Substitutions in a minibinder against a Mammaliicoccus sciuri DUF4313 protein

The starting design is a 65-residue, three-helix minibinder that lies across strands and neighbouring loops of its target, a DUF4313 domain-containing protein from Mammaliicoccus sciuri. Every structure and binding outcome here is predicted, and none is measured.

Target sequence: MLKVKFMNNEFELVKAKYNNGRLAILLAEEMDGMKMIAESISVNIPEARFFREMSGEDCENDCFVDHVDGFEYDEVIEWLLENDLIEPLKHFQAFGFAKSGFNNYIAVRFKEDKLKLMEDY

Starting design: LRETRFYRARARYFERHPERAPLWEAYKRVRDKIAAGEPLTDADRQTLAEVMEVNKELIASGDYR

Predicted structure:
């Protein structure tokens, strides 16, 4: 179980998979011993590739970061870094870029030791 | 309380599935009971379990975007 404080609220981070096998990272709250999803940190953009996918590397720990209503995109990224959840980003050189609708997205790589602490949803 | 993307996604799901509207209404009542600190019945816990399955469907499909 990996508990976090996101924007002044306590949540549990859980992991799942989208239908295309890509990593999903979500915030859950407990209701009578059951985990109810409150927010998503990740977003599935199936048409976009991760940078290291193009060189044939395993990208199973990579995902695009969603825009969370009410928060600046950089606030979510900084939160991931401050909690040591993702690999460091150098000069905002992410693990991928995508455009979808009116938004731009970056991909991040979650740390393996943190993913092992997350329960499957 | 913030209106999350996932809350809106669940609302849209139940609009598209009007045959399941009783589950949505039951879920809202269970949330009110939890907020009030009231004990849950077995039926309330079954409601939560069914909504959990809706969450899993929305995650897998990405239909919360």
């Amino acid at each position: 179980m990996l508990k976090v404080k996101f924007m002044n609220n306590e949540f549990e981070l859980v992991k799942a998979k989208y239908n295309n096998g890509r990593l999903a990272i979500l915030l859950a709250e407990e209701m009578d011993g059951m985990k109810m999803i409150a927010e998503s940190i990740s977003v599935n953009i199936p048409e976009a590739r991760f940078f290291r996918e193009m060189s044939g590397e395993d990208c199973e720990n990579d995902c695009f970061v969603d825009h969370v209503d009410g928060f600046e995109y950089d606030e979510v990224i900084e939160w991931l870094l401050e909690n040591d959840l993702i690999e460091p980003l150098k000069h905002f050189q992410a693990f991928g870029f995508a455009k979808s609708g009116f938004n731009n997205y970056i991909a991040v790589r979650f740390k393996e030791d943190k993913l092992k602490l997350m329960e499957d949803y | 309380l913030r209106e999350t993307r996932f809350y809106r996604a669940r609302a849209r799901y139940f609009e598209r599935h009007p045959e399941r509207a009783p589950l949505w209404e039951a879920y809202k009542r269970v949330r009110d009971k939890i907020a009030a600190g009231e004990p849950l019945t077995d039926a309330d816990r079954q409601t939560l379990a069914e909504v959990m399955e809706v969450n899993k469907e929305l995650i897998a499909s990405g239909d919360y975007r």

Binder helix 3 runs along target M31, M34, M36 and I37 to target L26 and Y121. F6, in binder helix 1, also meets target L26 and I37, while nearby binder arginines pair with target E39, D66 and D69. The binder's C-terminal loop reaches target Y18, S40, V43 and S100. All substitutions are in the binder.

Design 1. K56->M, in helix 3, underperforms the starting design in silico. Both side chains rest against target Y121, so the contacts do not explain the drop. The starting design remains the running best.

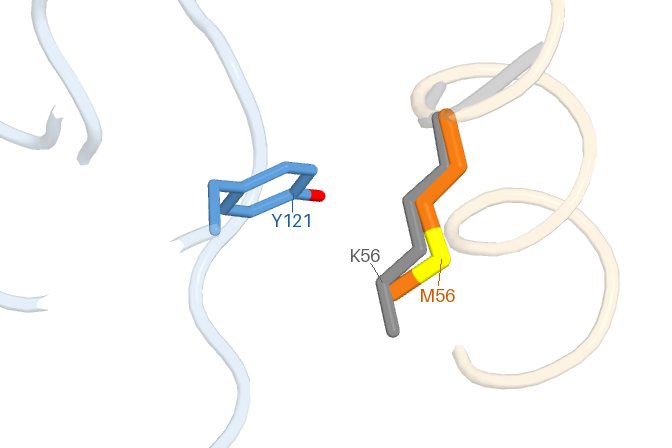
K56->M beside target Y121, with the old side chain in gray, the new one in orange and the target in blue. The close-ups each come from a single predicted structure, whose polar contacts are dashed; some don't hold up in repeat predictions, and the text doesn't count them.

Design 2. With R65->G, the modelled interaction gets weaker. The C-terminal arginine lies against target V43 and hydrogen-bonds to target S100, whereas glycine, having no side chain, holds no lasting contact. Farther away, binder R2 loses its salt bridge to target E39, and binder F6 leaves target L26.

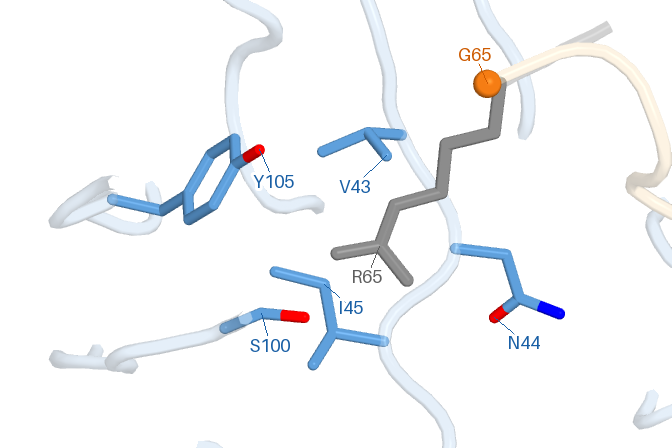
R65->G with target V43, N44, S100 and Y105.

Design 3. N55->D, in helix 3, comes out ahead in the prediction and becomes the running best. Aspartate gives up the asparagine's contacts with target Y121 but stays against target I37 and adds a hydrogen bond to its backbone. A carboxylate is a good acceptor for a backbone NH, which may explain the gain. Binder R2 also switches from target E39 to target E29, and binder R5 takes over the vacated salt bridge.

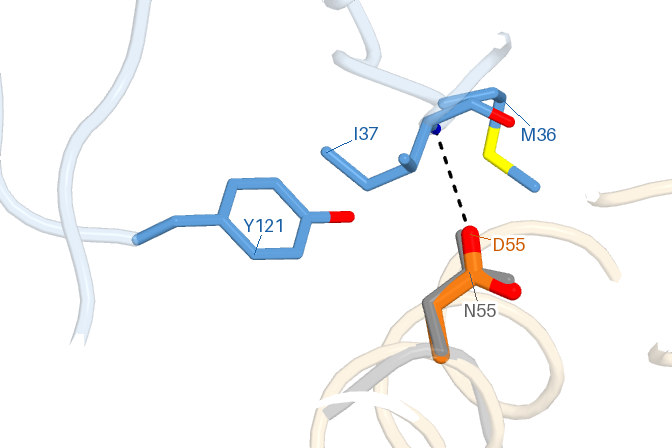
N55->D with target M36, I37 and Y121.

Design 4. The modelled interface deteriorates with R5->N + F6->W, and neither is kept. At the start of helix 1, asparagine reaches target D69 and the backbone of target H67, but lacks the charge for arginine's salt bridges to target E39 and D66. Tryptophan still covers target L26 and I37, trading target A38 and E39 for S40. Lost charge, added bulk or both could be responsible.

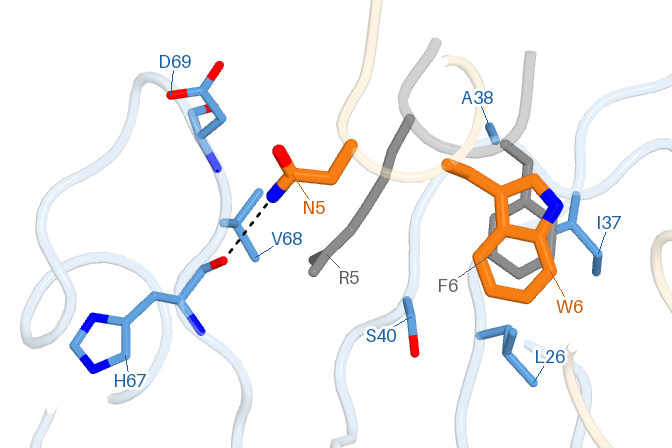
R5->N + F6->W with target L26, I37, S40, H67 and D69.

Design 5. L1->K + R65->H comes out behind the running best in the prediction. At the N-terminus, lysine drops the leucine's hydrophobic contact with target M31. At the C-terminus, the shorter histidine still meets target V43 but loses hydrogen bonds to target S100, Y105 and the N44 backbone. Salt bridges to target E29 and E39 also disappear, and the cost cannot be assigned to either end.

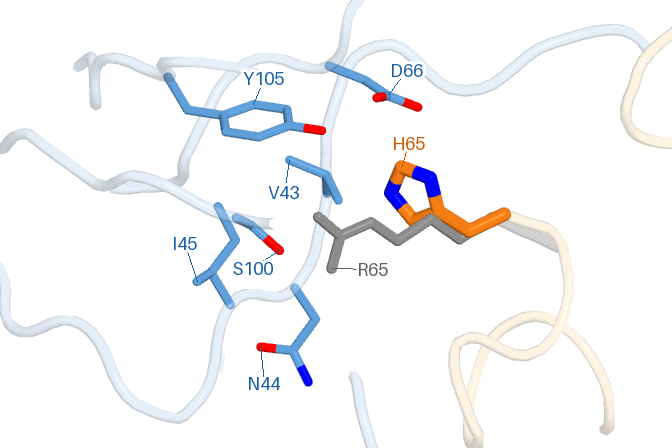
R65->H with target V43, N44, S100 and Y105.

Design 6. F6->I + R10->E, both in helix 1, underperforms by a wide margin in silico. The phenyl ring spans target L26, I37, A38 and E39, while isoleucine reaches only target I37. Glutamate cannot donate arginine's hydrogen bond to the target I37 backbone, and binder D55 loses its bond there too. Both substitutions strip contacts from one patch, so their shares are unclear.

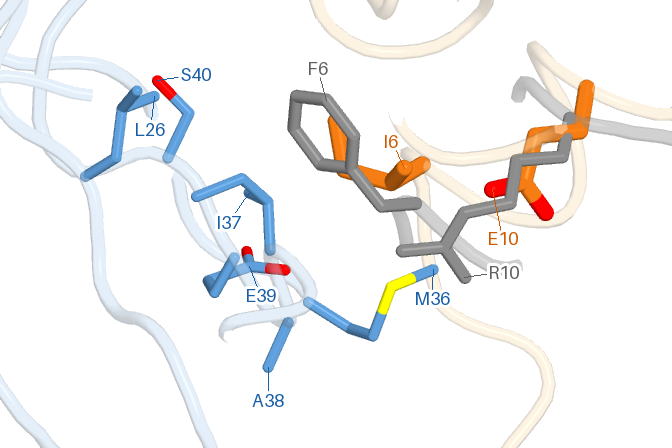
F6->I + R10->E with target L26, I37, A38 and E39.

Design 7. With R10->Y, the modelled interface improves, and the tyrosine joins D55 in the running best. It only grazes target M36 and I37, and arginine's bond to the target backbone is gone. The benefit may therefore be indirect: binder D55 now touches and hydrogen-bonds to target Y121, and binder R5 exchanges its salt bridge with target E39 for a hydrogen bond from its own backbone.

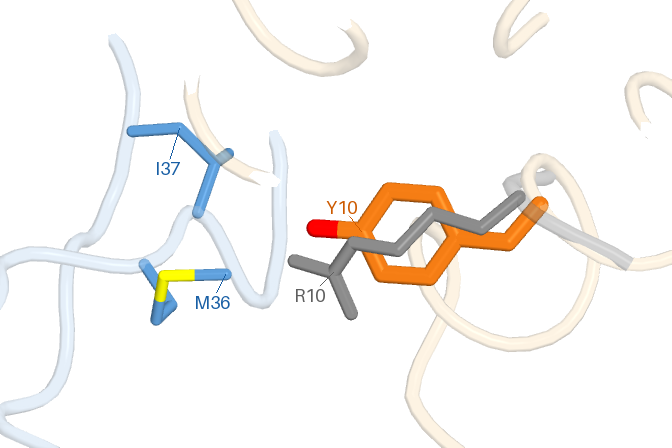
R10->Y with target M36 and I37.

Design 8. D55->N, a return to the starting residue, makes the modelled interaction weaker. Asparagine preserves the packing against target I37 and Y121 and the hydrogen bond to the latter. Only the bond to the target I37 backbone goes, which supports it as the reason aspartate is preferred. Binder D55 stays.

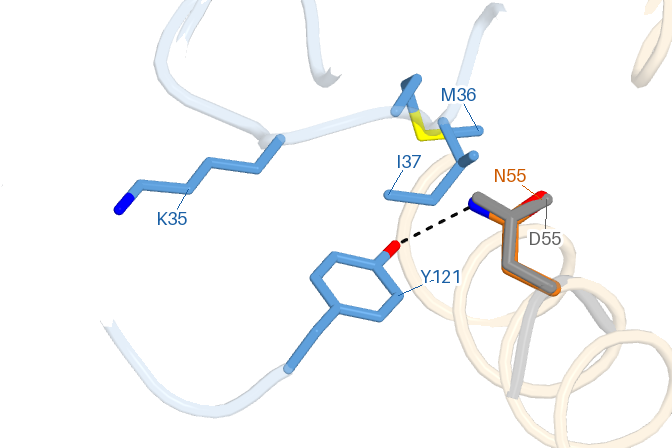
D55->N with target K35, M36, I37 and Y121.

Design 9. I59->W comes out far behind in the prediction. Isoleucine, late in helix 3, fits against target L26 and Y121. With tryptophan the binder cannot be placed reliably, so there are no new contacts to interpret. The indole is plausibly too large for this site.

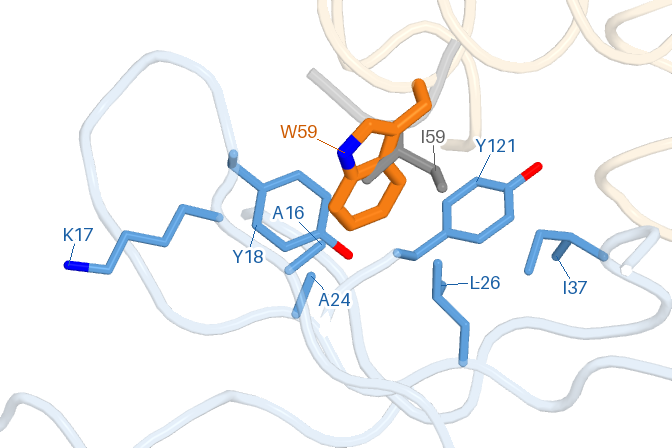
I59->W with target Y18, L26, I37 and Y121.

Design 10. With I59->L, the modelled interface deteriorates sharply. Leucine keeps target L26 but meets target Y18 in place of Y121, and binder F6 loses both its contact with target L26 and its backbone bond to target A38. Leucine matches isoleucine in size and differs in branching, so the site appears to select for shape as well as hydrophobicity.

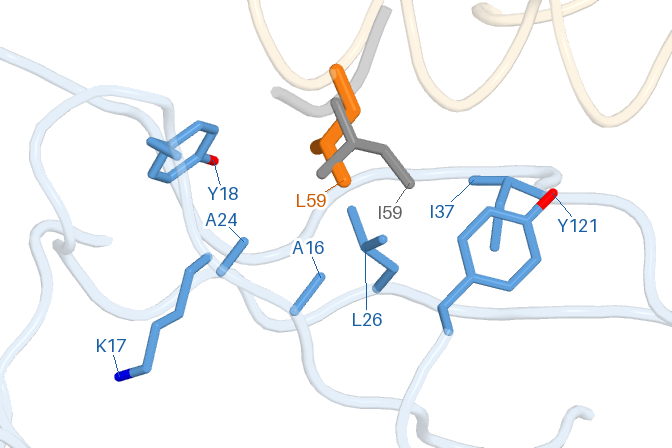
I59->L with target Y18, L26, I37 and Y121.

Design 11. The modelled interaction gets much weaker with F6->D. Aspartate loses target L26 and only skims target I37 and A38, probably because a small, charged group suits this nonpolar patch poorly. The main-chain bonds from binder positions 5 and 6 to target A38 vanish as well, and a regained salt bridge between binder R5 and target E39 does not compensate.

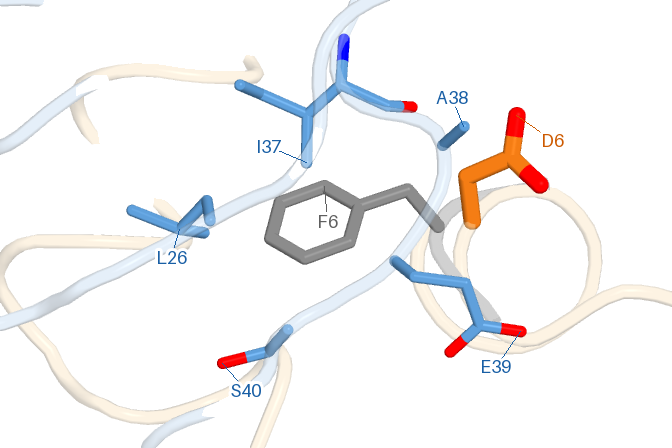
F6->D with target L26, I37, A38 and E39.

Design 12. Y64->F, in the C-terminal loop, heavily underperforms the running best in silico. The ring still sits against target Y18 and S40, but without the hydroxyl it loses hydrogen bonds to both and to the target S42 backbone. Neighbouring binder R65 also lets go of target S100. The hydroxyl seems to anchor this loop in a polar site.

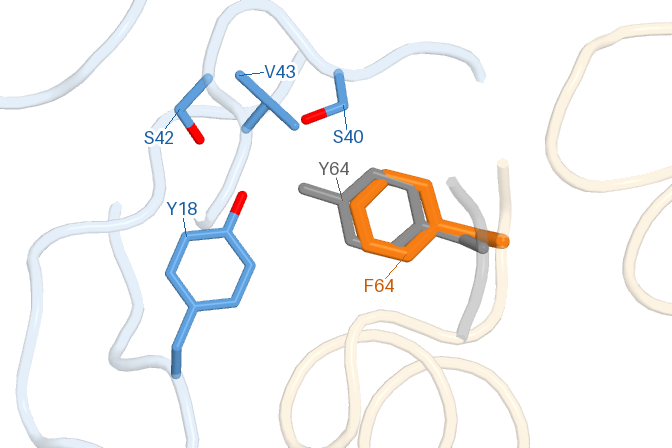
Y64->F with target Y18, S40, S42 and V43.

Design 13. T4->Q, just before helix 1, falls far behind in the prediction. Both residues touch target A38, but threonine hydrogen-bonds to its backbone, while the longer glutamine bonds to target E29. Binder R2 loses its salt bridge to that glutamate, and binder R5 and F6 lose backbone bonds to target E39 and A38, respectively. The short threonine likely holds this segment close to the strand.

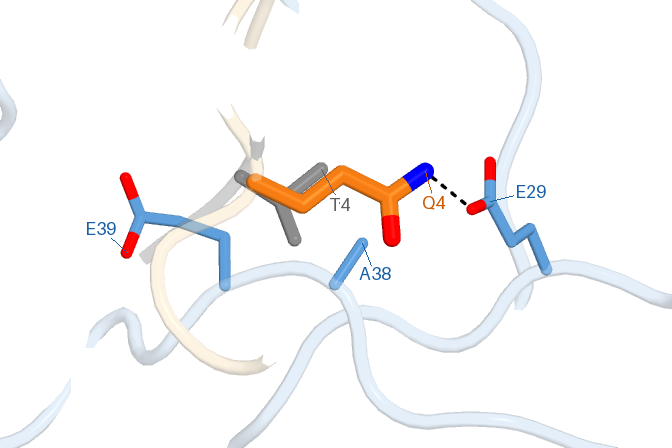
T4->Q with target E29, A38 and E39.

Design 14. Under F6->Y + Y10->H, the modelled interface deteriorates greatly. Binder Y6 retains only target I37, losing the phenylalanine's contacts with target L26 and A38. Histidine gives up even the light touch that binder Y10 has on target M36 and I37. The larger loss of contact is at position 6, though this pair alone cannot separate the effects.

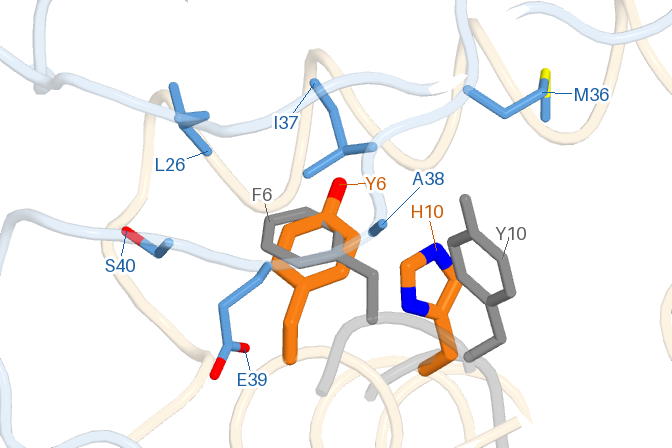
F6->Y + Y10->H with target L26, M36, I37 and A38.

Design 15. Y27->A + D55->K leaves the modelled interaction far weaker, with no dependable placement of the binder. Alanine removes a helix 2 ring that only brushes target M31 and M36. Lysine puts a long, positive side chain where aspartate hydrogen-bonds to target Y121 and the I37 backbone. The charge reversal is the likelier cause, but it is not tested alone.

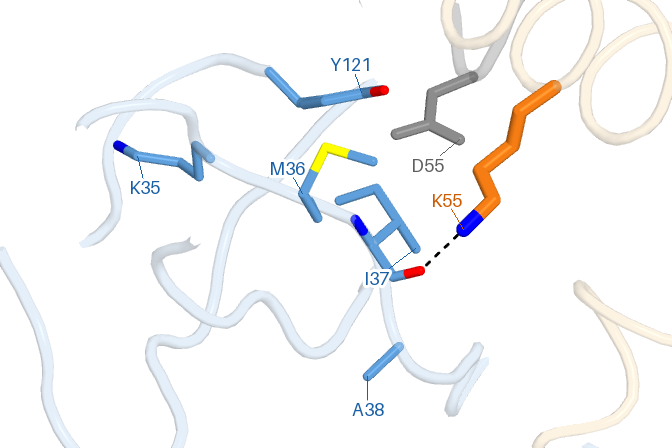
D55->K with target M36, I37, A38 and Y121.

Design 16. A60->S comes out about level with the running best in the prediction and is not carried forward. At the end of helix 3, serine keeps the main-chain pairing with target N19, although another hydrogen bond to that residue drops out. A contact made through the backbone may depend little on which small side chain is present.

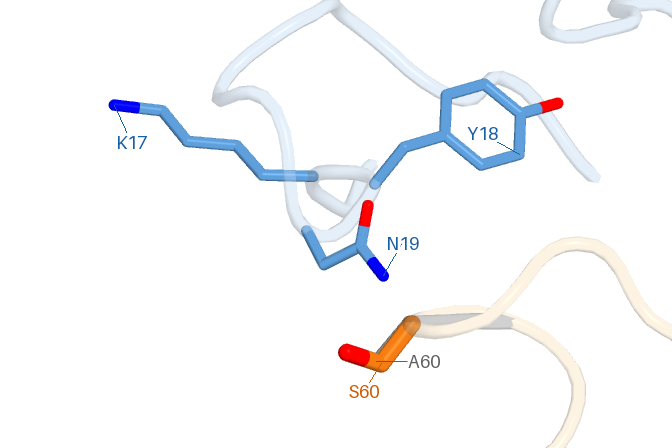
A60->S with target K17, Y18 and N19.

Design 17. F6->Y alone underperforms greatly in silico, so it suffices for a large loss without the histidine of design 14. The ring still lies on target L26, I37 and A38, but binder positions 5 and 6 lose their main-chain bonds to target A38, and binder R2 parts from target E29. Making room for the hydroxyl may push this segment off the strand.

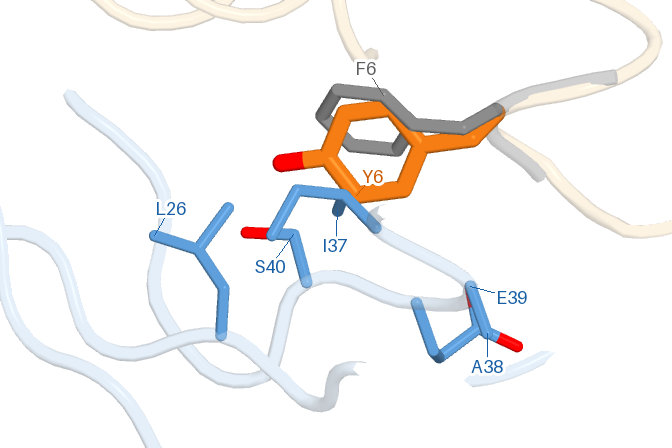
F6->Y with target L26, I37, A38 and E39.

Design 18. With V51->I + M52->Q, both in helix 3, the modelled interaction gets stronger, and the pair enters the running best. Isoleucine keeps valine's contact with target M36 and offers more nonpolar surface. Glutamine also stays on target M36, trading methionine's contact with target M34 for a hydrogen bond to the target K35 backbone. Binder R45 and L48 gain contacts with target M34 and M36, respectively. Either substitution, or both, may supply the gain.

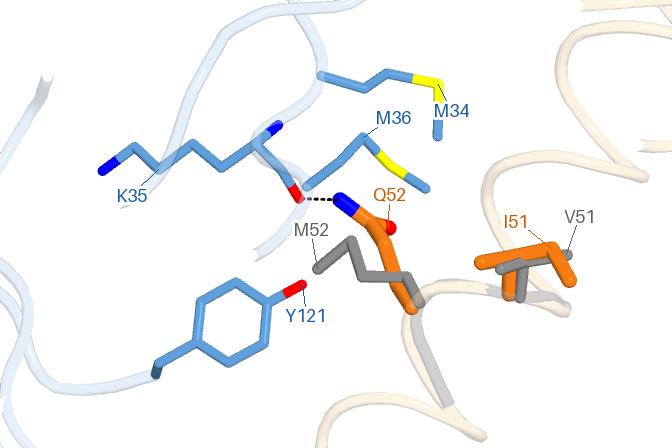
V51->I + M52->Q with target M34, K35, M36 and Y121.

The best design overall is design 18, which carries R10->Y + V51->I + M52->Q + N55->D. It comes out far ahead of the start in the prediction, with a confidently modelled interface.

Final design: LRETRFYRAYARYFERHPERAPLWEAYKRVRDKIAAGEPLTDADRQTLAEIQEVDKELIASGDYR

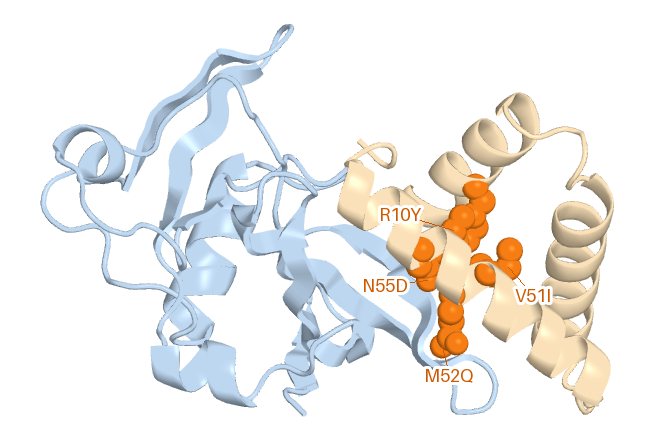
The whole final complex, with the target in pale blue, the binder in pale orange and side chains that differ from the start as orange spheres.

The predictions favor a binder that hydrogen-bonds to the backbone of the target strand from K35 to A38 while covering the hydrophobic side chains around it. In the binder, that means a short hydroxyl side chain at T4, a carboxylate at D55, and the main chain of R5 and F6 held against target A38. The patch around target L26 is best served by an unsubstituted phenyl ring at binder position 6 and a beta-branched isoleucine at 59. Binder I51 and Q52 are favored as a pair over target M36, and tyrosine is preferred to arginine at binder position 10 despite little direct contact.

At the edges, the predictions favor keeping the hydroxyl of binder Y64, the long, hydrogen-bonding R65 and the lysine at 56. The best design also retains binder R2, R5, R8 and R45 opposite acidic target residues, though none is tested alone. Changes to avoid are added polarity at binder position 6, extra bulk or different branching at 59, a longer side chain at 4 and loss of the negative charge at 55. Even one hydroxyl, added at 6 or removed at 64, carries a large predicted cost.